Side-chain swaps in a minibinder for a nucleoredoxin-like protein

A tryptophan on a loop, just ahead of a Cys-Ala-Pro-Cys motif, is the landmark of this site on nucleoredoxin-like protein 2 isoform X2 from Dinothrombium tinctorium. The binder is a 78-residue minibinder. All structures and changes in binding described here are computed, not measured.

Target sequence: MDLIENIQLVRKDGTQVSSSEVFSKQLIGFYFGAGWCAPCRIFTTLLADAYNQIKRDGHEFEIIYVSSDQNVQKFQSYFSELHGDWLAIPFRHEAIKALRQRFRIKGVPVLVIIRTDGTVITDEGRADIQAKGVHAFEHWISQAK

Starting binder: QSSSLEELMRKLMKLYREFEQSDEYHYSNFIFIDDDDDDDDDYYDEEEKEERKKKNREYLREVMRNLLQRQKDIRANQ

Structure prediction before any mutation:
């Protein structure tokens, strides 16, 4: 949680959102990905569909994209093209490497689901989304109790 | 919903066509990213690239089968 404190997160349209707004959510998903990664583009499409349904159901859920894109133009293109209306860490912000180290990220795509107090619910959120779609959120909430 | 699933499948088929037409994507299901262990060789030869591309196509087929089964299950519950 300290790793994203005082960061201005970005939306697809480039507007900024204080990381403090994320701490009001019930669950947060850190999505580690990259646009050069074909499995990531497939997973991003599934995740965006599930995310839209989760939000339509009124759930307090936010995704923060943690980019391994090669340059800012590829980051912006990928984020605007395929991602849902969630948030991202600014391109090459120091928090990206810190988050990879904190969650032991060795590859992409990975989705880590946490409570706002920093407790990890699962580091297999990709598998949950692929198997359960929108119902992944209910599954994660049941584990958070 | 049925129409939401159709839109999702259409988006995935668009990605499939893009993958077949481009060499700029890395096709592995799980890709090690740069870390502090001096792993600086992320280039793959053409044979390894084709094997990874094949694995990605298999992954996409599995995803599409699961979505089609989900659509079939929705119709059976009507």
């Amino acid at each position: 949680m300290d790793l994203i404190e005082n960061i201005q997160l970005v939306r697809k349209d480039g507007t900024q959102v204080s990381s403090s707004e994320v701490f009001s959510k019930q669950l947060i998903g850190f999505y580690f990905g990259a646009g050069w990664c074909a499995p990531c583009r497939i997973f991003t499409t599934l995740l965006a569909d599930a995310y839209n349904q989760i939000k339509r159901d009124g759930h307090e859920f936010e995704i923060i994209y943690v980019s391994s894109d090669q340059n800012v133009q590829k980051f912006q293109s990928y984020f605007s093209e395929l991602h849902g209306d969630w948030l991202a860490i600014p391109f090459r912000h120091e928090a990206i490497k810190a988050l990879r180290q904190r969650f032991r990220i060795k590859g992409v795509p990975v989705l880590v689901i946490i409570r706002t107090d920093g407790t990890v619910i699962t580091d297999e959120g990709r598998a949950d989304i692929q198997a359960k779609g929108v119902h992944a959120f209910e599954h994660w909430i049941s584990q958070a109790k | 919903q049925s129409s939401s699933l159709e839109e999702l499948m259409r988006k995935l088929m668009k990605l499939y066509r893009e993958f077949e037409q481009s060499d700029e994507y890395h096709y592995s299901n799980f890709i090690f990213i740069d870390d502090d262990d001096d792993d600086d060789d992320d280039y793959y030869d053409e044979e390894e690239k084709e094997e990874r591309k094949k694995k990605n196509r298999e992954y996409l087929r599995e995803v599409m089968r699961n979505l089609l089964q989900r659509q079939k299950d929705i119709r059976a519950n009507q």

Every swap is in the binder. Each variant is built on the running best, initially the starting binder, and compared with it.

1. Tyr25 lies against target Trp36 and Arg41, Asp35 has no steady partner, and Tyr59 meets target Pro39 and Ile42 and hydrogen-bonds to Gln130. Suppose Y25F, D35I and Y59Q were present. Would the design be predicted to bind more poorly? Result: Yes, more poorly. No reliable pose emerges. Losing either tyrosine could be responsible.

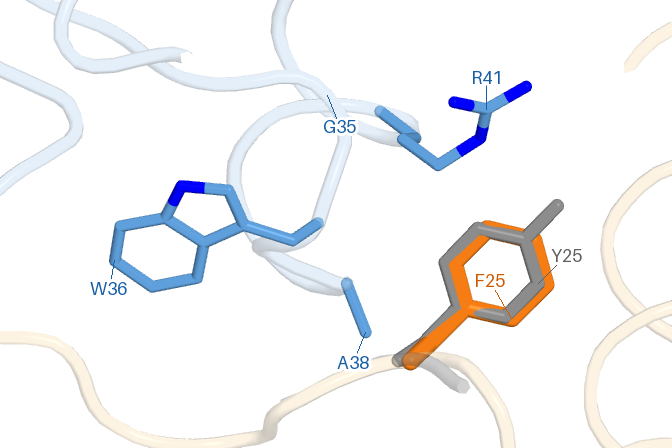
Y25F near target Trp36, Ala38 and Arg41, with the old side chain gray, the new one orange and target residues blue. Only one of the repeated predictions is pictured each time, with dashes for its possible hydrogen bonds; some don't hold up in repeat predictions, and the text doesn't count them.

2. Ser28 in the loop grazes target Pro39, and Leu67 in helix 3 grazes target Leu46. State how S28T and L67F alter the modelled interaction. Result: They leave it essentially unaltered, and are not kept. Thr28 brushes target Cys37, Pro39 and Val108, while Phe67 finds no steady partner. Such light contacts probably count for little.

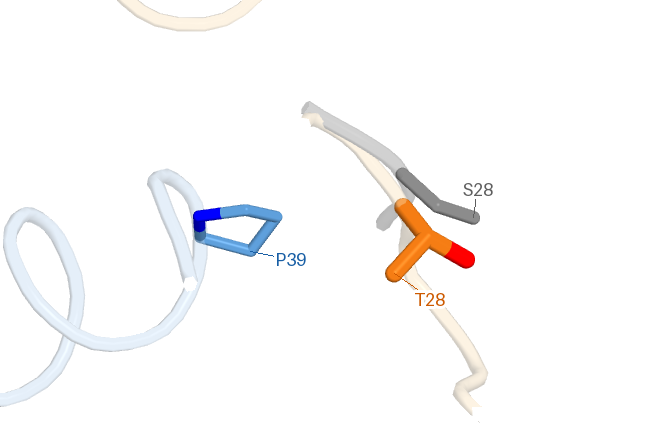
S28T beside target Pro39.

3. Leu8 in helix 1 rests on target Thr45, Leu46 and Asp49. Tyr27 meets target Ala38, and Arg70 skims target Gln130 and Gly133. Are L8F, Y27F and R70F predicted to strengthen or weaken binding? Result: To weaken it greatly. The binder cannot be placed with confidence. A ring may crowd position 8, or the arginine may be missed.

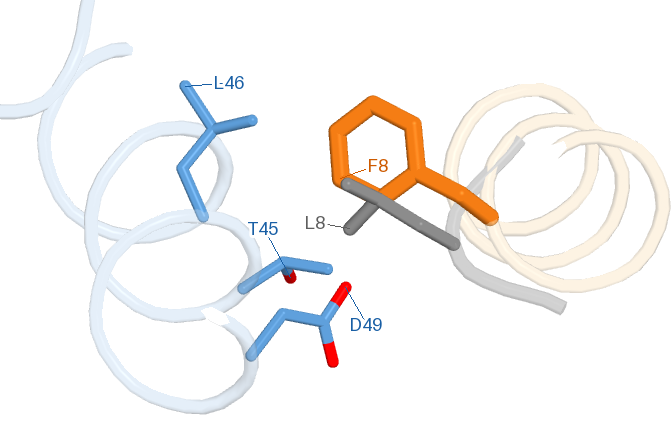
L8F among target Thr45, Leu46 and Asp49.

4. Phe30 lies against target Lys106 and Gly107, Asp36 forms a salt bridge with target Lys97, and Asn66 has no steady partner. Describe the change in predicted affinity from F30Y, D36E and N66L. Result: It rises, and this becomes the running best. Tyr30 grazes target Gly107 and Val108, and the salt bridge disappears. Leu66 brushes target Gln130, and Leu67 settles on target Leu46. Better nonpolar packing along helix 3 may outweigh the lost charge pair.

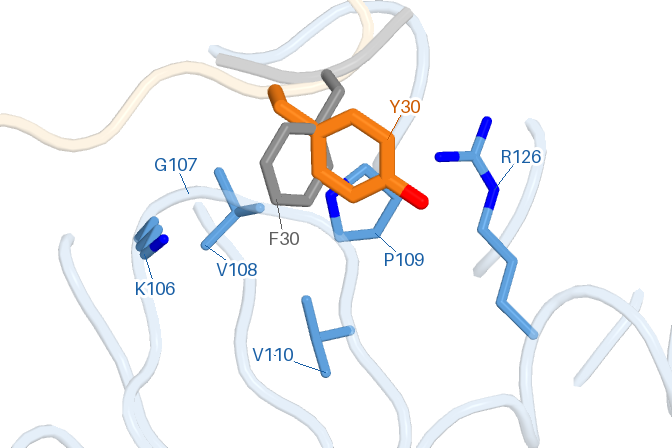
F30Y near target Lys106, Gly107, Val108 and Arg126.

5. Ile31 in the loop touches target Trp36, and Leu60 in helix 3 touches target Ile42. Should I31P with L60F be considered a predicted gain-of-binding variant? Result: Yes, and both swaps are carried forward. Pro31 only skims the tryptophan, and Phe60 stays on Ile42. Tyr25, Tyr30 and Phe32 gain target Ala38, Trp36 and Val108 respectively, although Tyr27 leaves Ala38 and Tyr59 loses a hydrogen bond to target Arg126. Proline may stiffen the loop usefully, or the larger ring may cover Ile42 better.

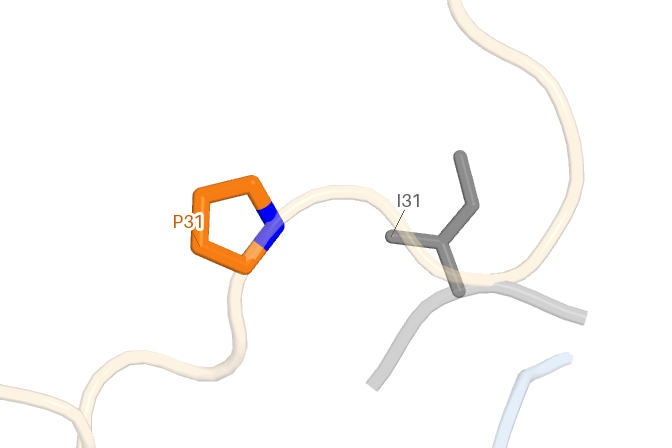
I31P, with the old binder laid onto the new pose and no target residue close enough to draw.

6. Neither Asp40 in helix 2 nor Lys49 in helix 3 has steady contact with the target. In which direction do D40E and K49I push predicted binding? Result: Nowhere to speak of, so the running best stands. Both positions remain off the interface, which probably explains the indifference, though Tyr25 loses contact with target Trp36.

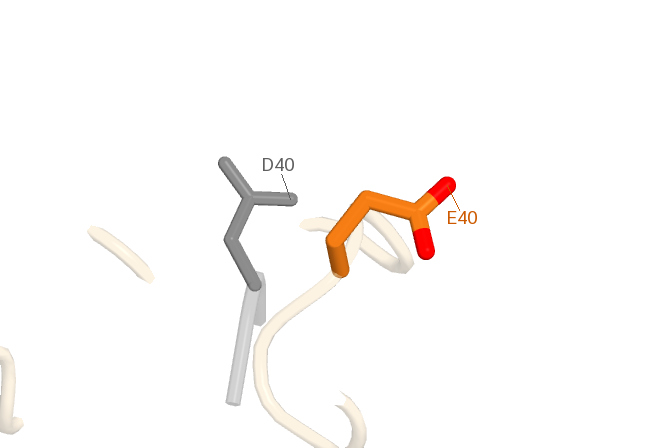
D40E, with the old binder overlaid on the new pose and no target residue near enough to show.

7. Ile33 touches target Gln70, Leu67 rests on target Leu46, and Arg70 hydrogen-bonds to the backbone of target Gln130. Suppose I33R, L67W and R70A were present. Would the model make this a poorer binder? Result: Yes, a far poorer one, with no trustworthy pose. Alanine's side chain cannot make that hydrogen bond, and tryptophan may be too bulky at 67, but the effects cannot be separated.

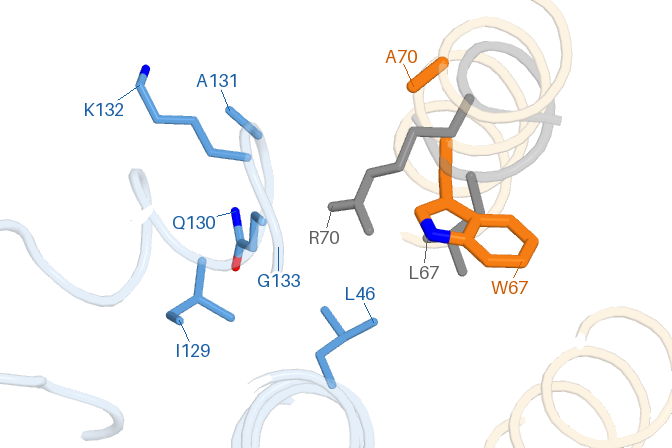
R70A and L67W laid onto the earlier design's pose, near target Leu46 and Ile129 through Gly133.

8. Leu12 lies on target Ile42 and Thr45. His26 makes backbone hydrogen bonds with target Trp36 and Ala38, and Ser28 does so with target Val108. State how L12V, H26W and S28V alter the computed interaction. Result: It is roughly unchanged, and the swaps are dropped. Val12 brushes target Ile42, Thr45 and Leu46, while Trp26 and Val28 merely graze the target's tryptophan. The thinner contacts do not explain the even outcome.

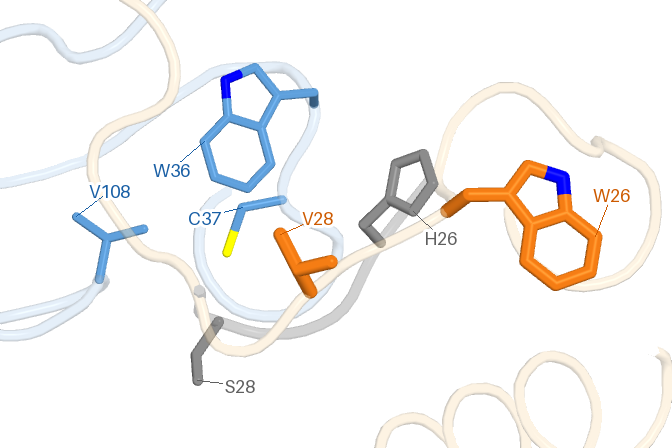
H26W and S28V near target Trp36, Cys37 and Val108.

9. Phe19 in helix 1 sits against target Ala38, Arg41 and Ile42, while Asp40 and Gln71 have no steady partners. Are F19L, D40E and Q71M predicted to strengthen or weaken binding? Result: To strengthen it, giving a new running best. Leu19 keeps the same partners, and Glu40 and Met71 gain none. Phe32 leaves target Gly107 and Val108, and Arg70 loses its hydrogen bond. Leucine may fit this spot more comfortably than a ring, though it is not tested alone.

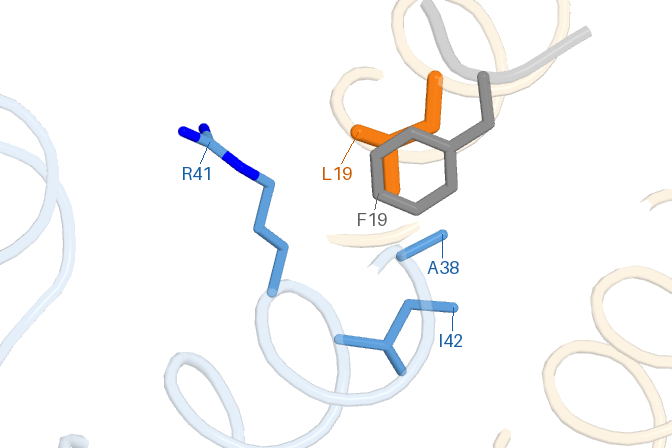
F19L against target Ala38, Arg41 and Ile42.

10. Leu19 meets target Ala38, Arg41 and Ile42, Phe32 lies on target Lys106, and Asp34 skims target Lys97. Describe the change in predicted affinity from L19F, F32Y and D34E. Result: It falls. Phe19 has the same partners, Tyr32 only brushes target Trp36 and Ser68, and Glu34 holds nothing steadily. Tyr25 loses its backbone hydrogen bond to target Ala38, and Asn56 leaves target Ala38 and Pro39. This fits a preference for leucine at 19, although the loop swaps may contribute.

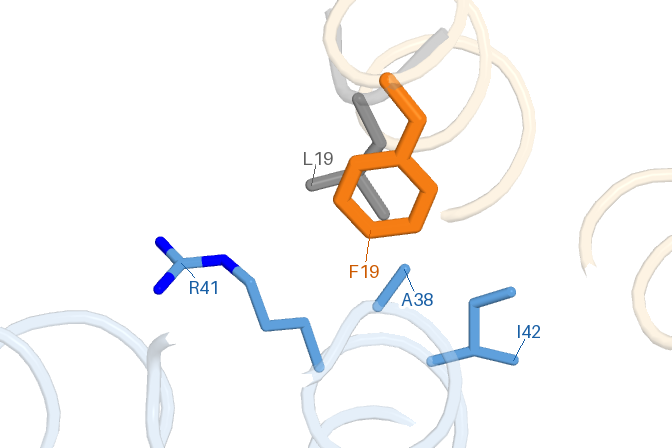
L19F beside target Ala38, Arg41 and Ile42.

11. Ser4 grazes target Asp49, Leu19 meets target Ala38, Arg41 and Ile42, and Arg70 lies along target Lys132. Should S4V, L19H and R70N be considered a gain of binding in the model? Result: No, a large loss. Val4 and His19 keep their positions' partners, but Asn70 has none. Leu15 shifts from target Arg41 and Ile42 to Leu82, and Tyr25 loses its backbone bond. A polar ring may suit position 19 poorly, and asparagine may be too short at 70.

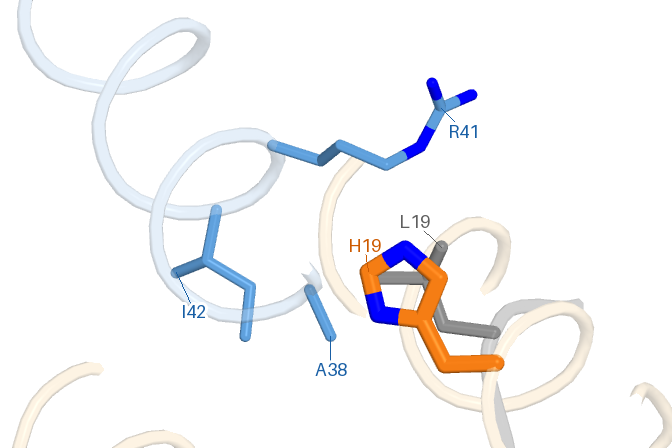
L19H next to target Ala38, Arg41 and Ile42.

12. Leu8 touches target Leu46 and Asp49, and Phe60 touches target Ile42. Tyr25 spans target Trp36, Ala38 and Arg41, with a backbone hydrogen bond to Ala38. In which direction do L8A, Y25Q and F60N push predicted binding? Result: Steeply downward, leaving the pose uncertain. All three swaps remove nonpolar surface from the interface, a likely cause.

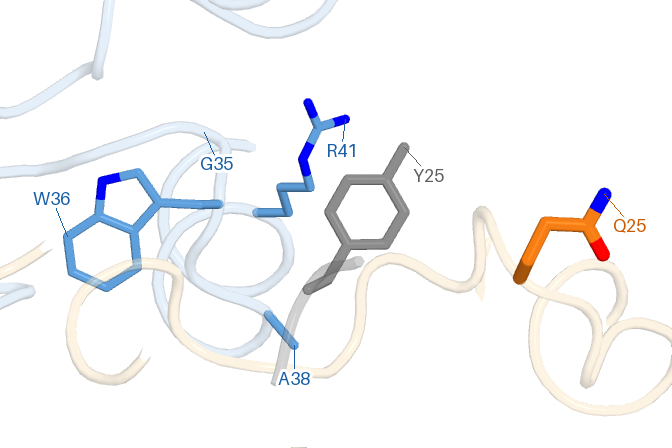
Y25Q laid onto the earlier design's pose, near target Trp36, Ala38 and Arg41.

13. Leu8 meets target Leu46 and Asp49, Tyr25 meets target Trp36, Ala38 and Arg41, and Tyr30 meets target Trp36 and Gln70. Suppose L8I, Y25S and Y30I were present. Would poorer binding be expected? Result: Yes. Ile8 retains only Asp49, Ser25 has no steady contact, and Ile30 touches target Trp36 and Gly107. Lys11 also leaves target Thr45. Serine probably cannot replace the ring's broad surface, and branched isoleucine may seat helix 1 less well.

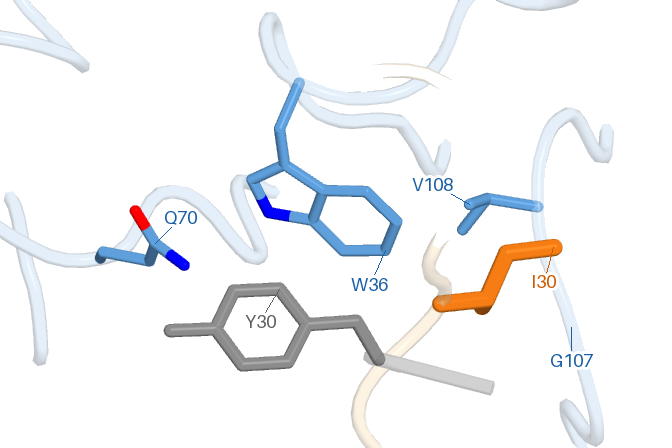
Y30I near target Trp36, Gln70, Gly107 and Val108.

14. Tyr25 lies across target Trp36, Ala38 and Arg41, and Val63 in helix 3 rests on target Ile42 and Leu46. State how Y25R and V63L alter the predicted interaction. Result: It is diminished. Arg25 finds no steady partner, perhaps repelled by target Arg41. Leu63 moves to target Gln130, and Asn56, Phe60 and Leu67 all lose contacts, suggesting that the extra bulk displaces helix 3.

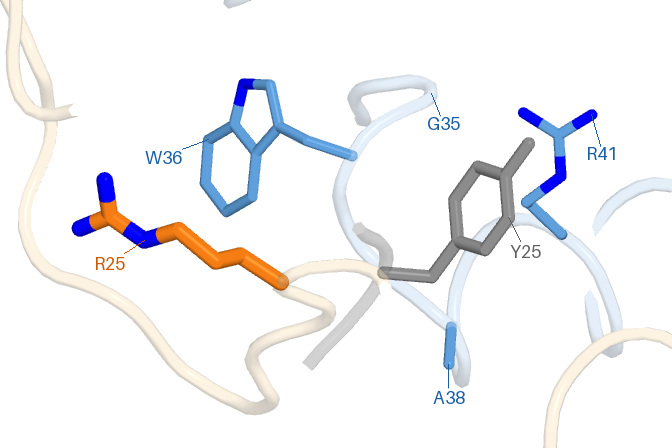
Y25R near target Gly35, Trp36, Ala38 and Arg41.

15. Leu12 sits on target Ile42, Thr45 and Leu46, Tyr27 on target Trp36, and Arg70 on target Lys132. Are L12K, Y27F and R70W predicted to strengthen or weaken binding? Result: To weaken it severely, with no dependable placement of the binder. Burying lysine's charge on a largely nonpolar patch is probably costly, though the other swaps may share the blame.

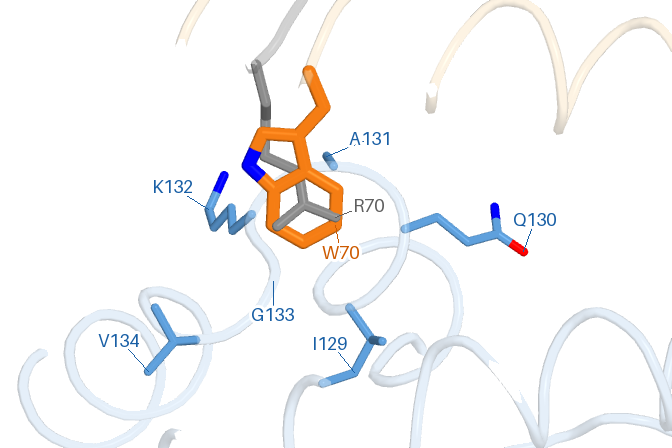
R70W laid onto the earlier design's pose, beside target Ile129 through Val134.

16. In helix 3, Asn56 touches target Ala38 and Pro39, Tyr59 covers target Pro39 and Ile42 and hydrogen-bonds to Gln130, and Arg70 meets target Lys132. Describe the change in predicted affinity from N56R, Y59E and R70E. Result: It falls sharply, and no convincing complex forms. The charges at 56 and 59 would face nonpolar target residues, which plausibly disfavors them.

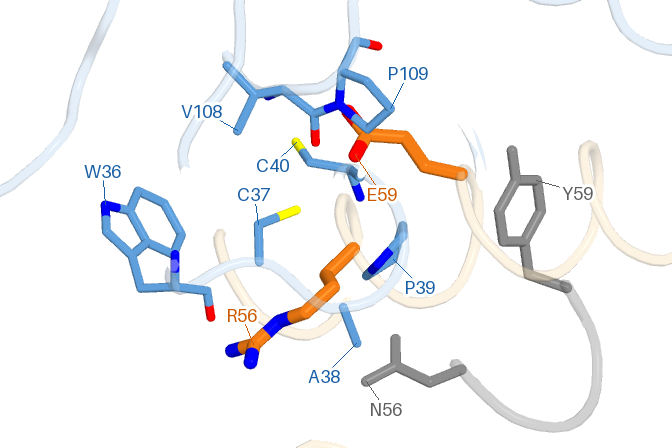
Y59E and N56R laid onto the earlier design's pose, near target Trp36 through Cys40, Val108 and Pro109.

17. Tyr25 contacts target Trp36, Ala38 and Arg41, Leu66 lies on target Gln130, and Leu67 on target Leu46. Should Y25F, L66E and L67M be considered a predicted gain of binding? Result: No, a heavy loss. Phe25 keeps Trp36 and Arg41 but gives up Ala38, to which His26 now makes a backbone bond. Glu66 has no steady partner, and Met67 shifts to target Ile42. Disturbed packing along helix 3 may matter as much as the missing hydroxyl.

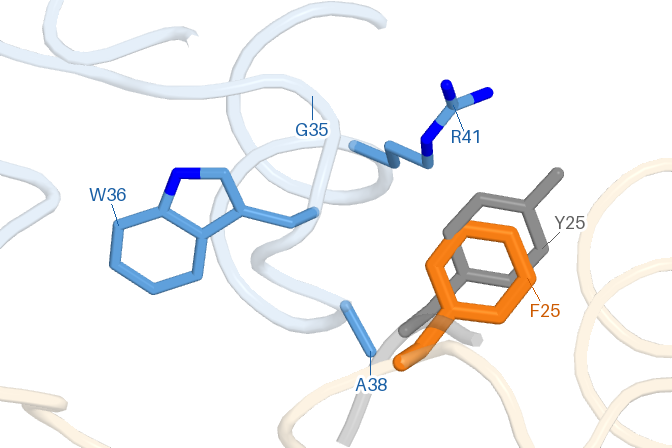
Y25F beside target Gly35, Trp36, Ala38 and Arg41.

18. His26 brushes target Trp36 and Ala38, and Tyr44, in a loop, has no steady partner. In which direction do H26I and Y44L push computed binding? Result: It stays about level, and the swaps are not kept. Ile26 grazes the tryptophan, Leu44 remains clear of the target, and Tyr27 loses Trp36. Both swapped side chains appear peripheral.

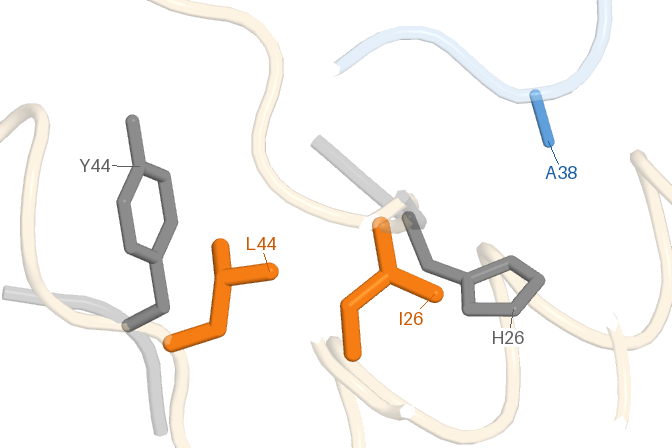
H26I and Y44L, with target Ala38 drawn.

The overall best is variant 9, which carries F19L, F30Y, I31P, D36E, D40E, L60F, N66L and Q71M. It is predicted to bind far better than the starting binder, with a confidently modelled interface.

Final binder: QSSSLEELMRKLMKLYRELEQSDEYHYSNYPFIDDEDDDEDDYYDEEEKEERKKKNREYFREVMRLLLQRMKDIRANQ

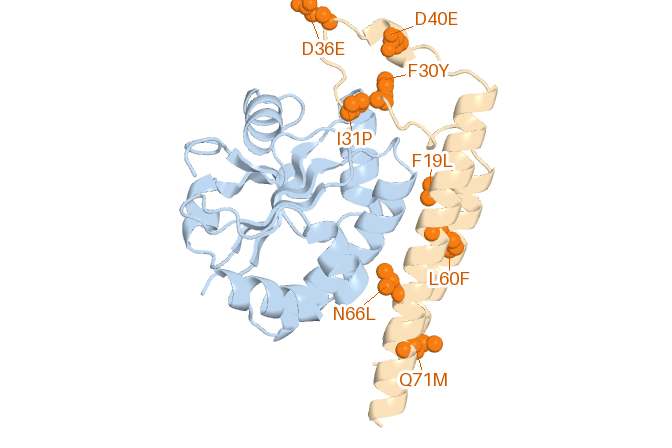
The final complex, with the target pale blue, the binder pale orange and side chains that differ from the start as orange spheres.

Because swaps always come in groups, what this target wants at any one position is an inference. The predictions favor nonpolar cover for the target helix running from Ala38 to Leu46. Binder helix 1 supplies leucines at 8, 12, 15 and 19. Helix 3 supplies Phe60, a compact Val63 and Leu67, with Tyr59 hydrogen-bonding to target Gln130 and Leu66 lying against it.

The predictions also favor tyrosine at binder position 25, across target Trp36, Ala38 and Arg41, supported by Tyr27 and Tyr30 on the tryptophan. They favor a long arginine at binder position 70, beside target Lys132. Every variant replacing Leu8, Tyr25, Tyr59 or Arg70 fares worse, whereas binder positions 26, 28, 40, 44 and 49 seem tolerant. The changes to avoid, on these predictions, are charged or polar side chains at 12, 19, 60 and 66, a charge at 56, and extra bulk at 8 or 63.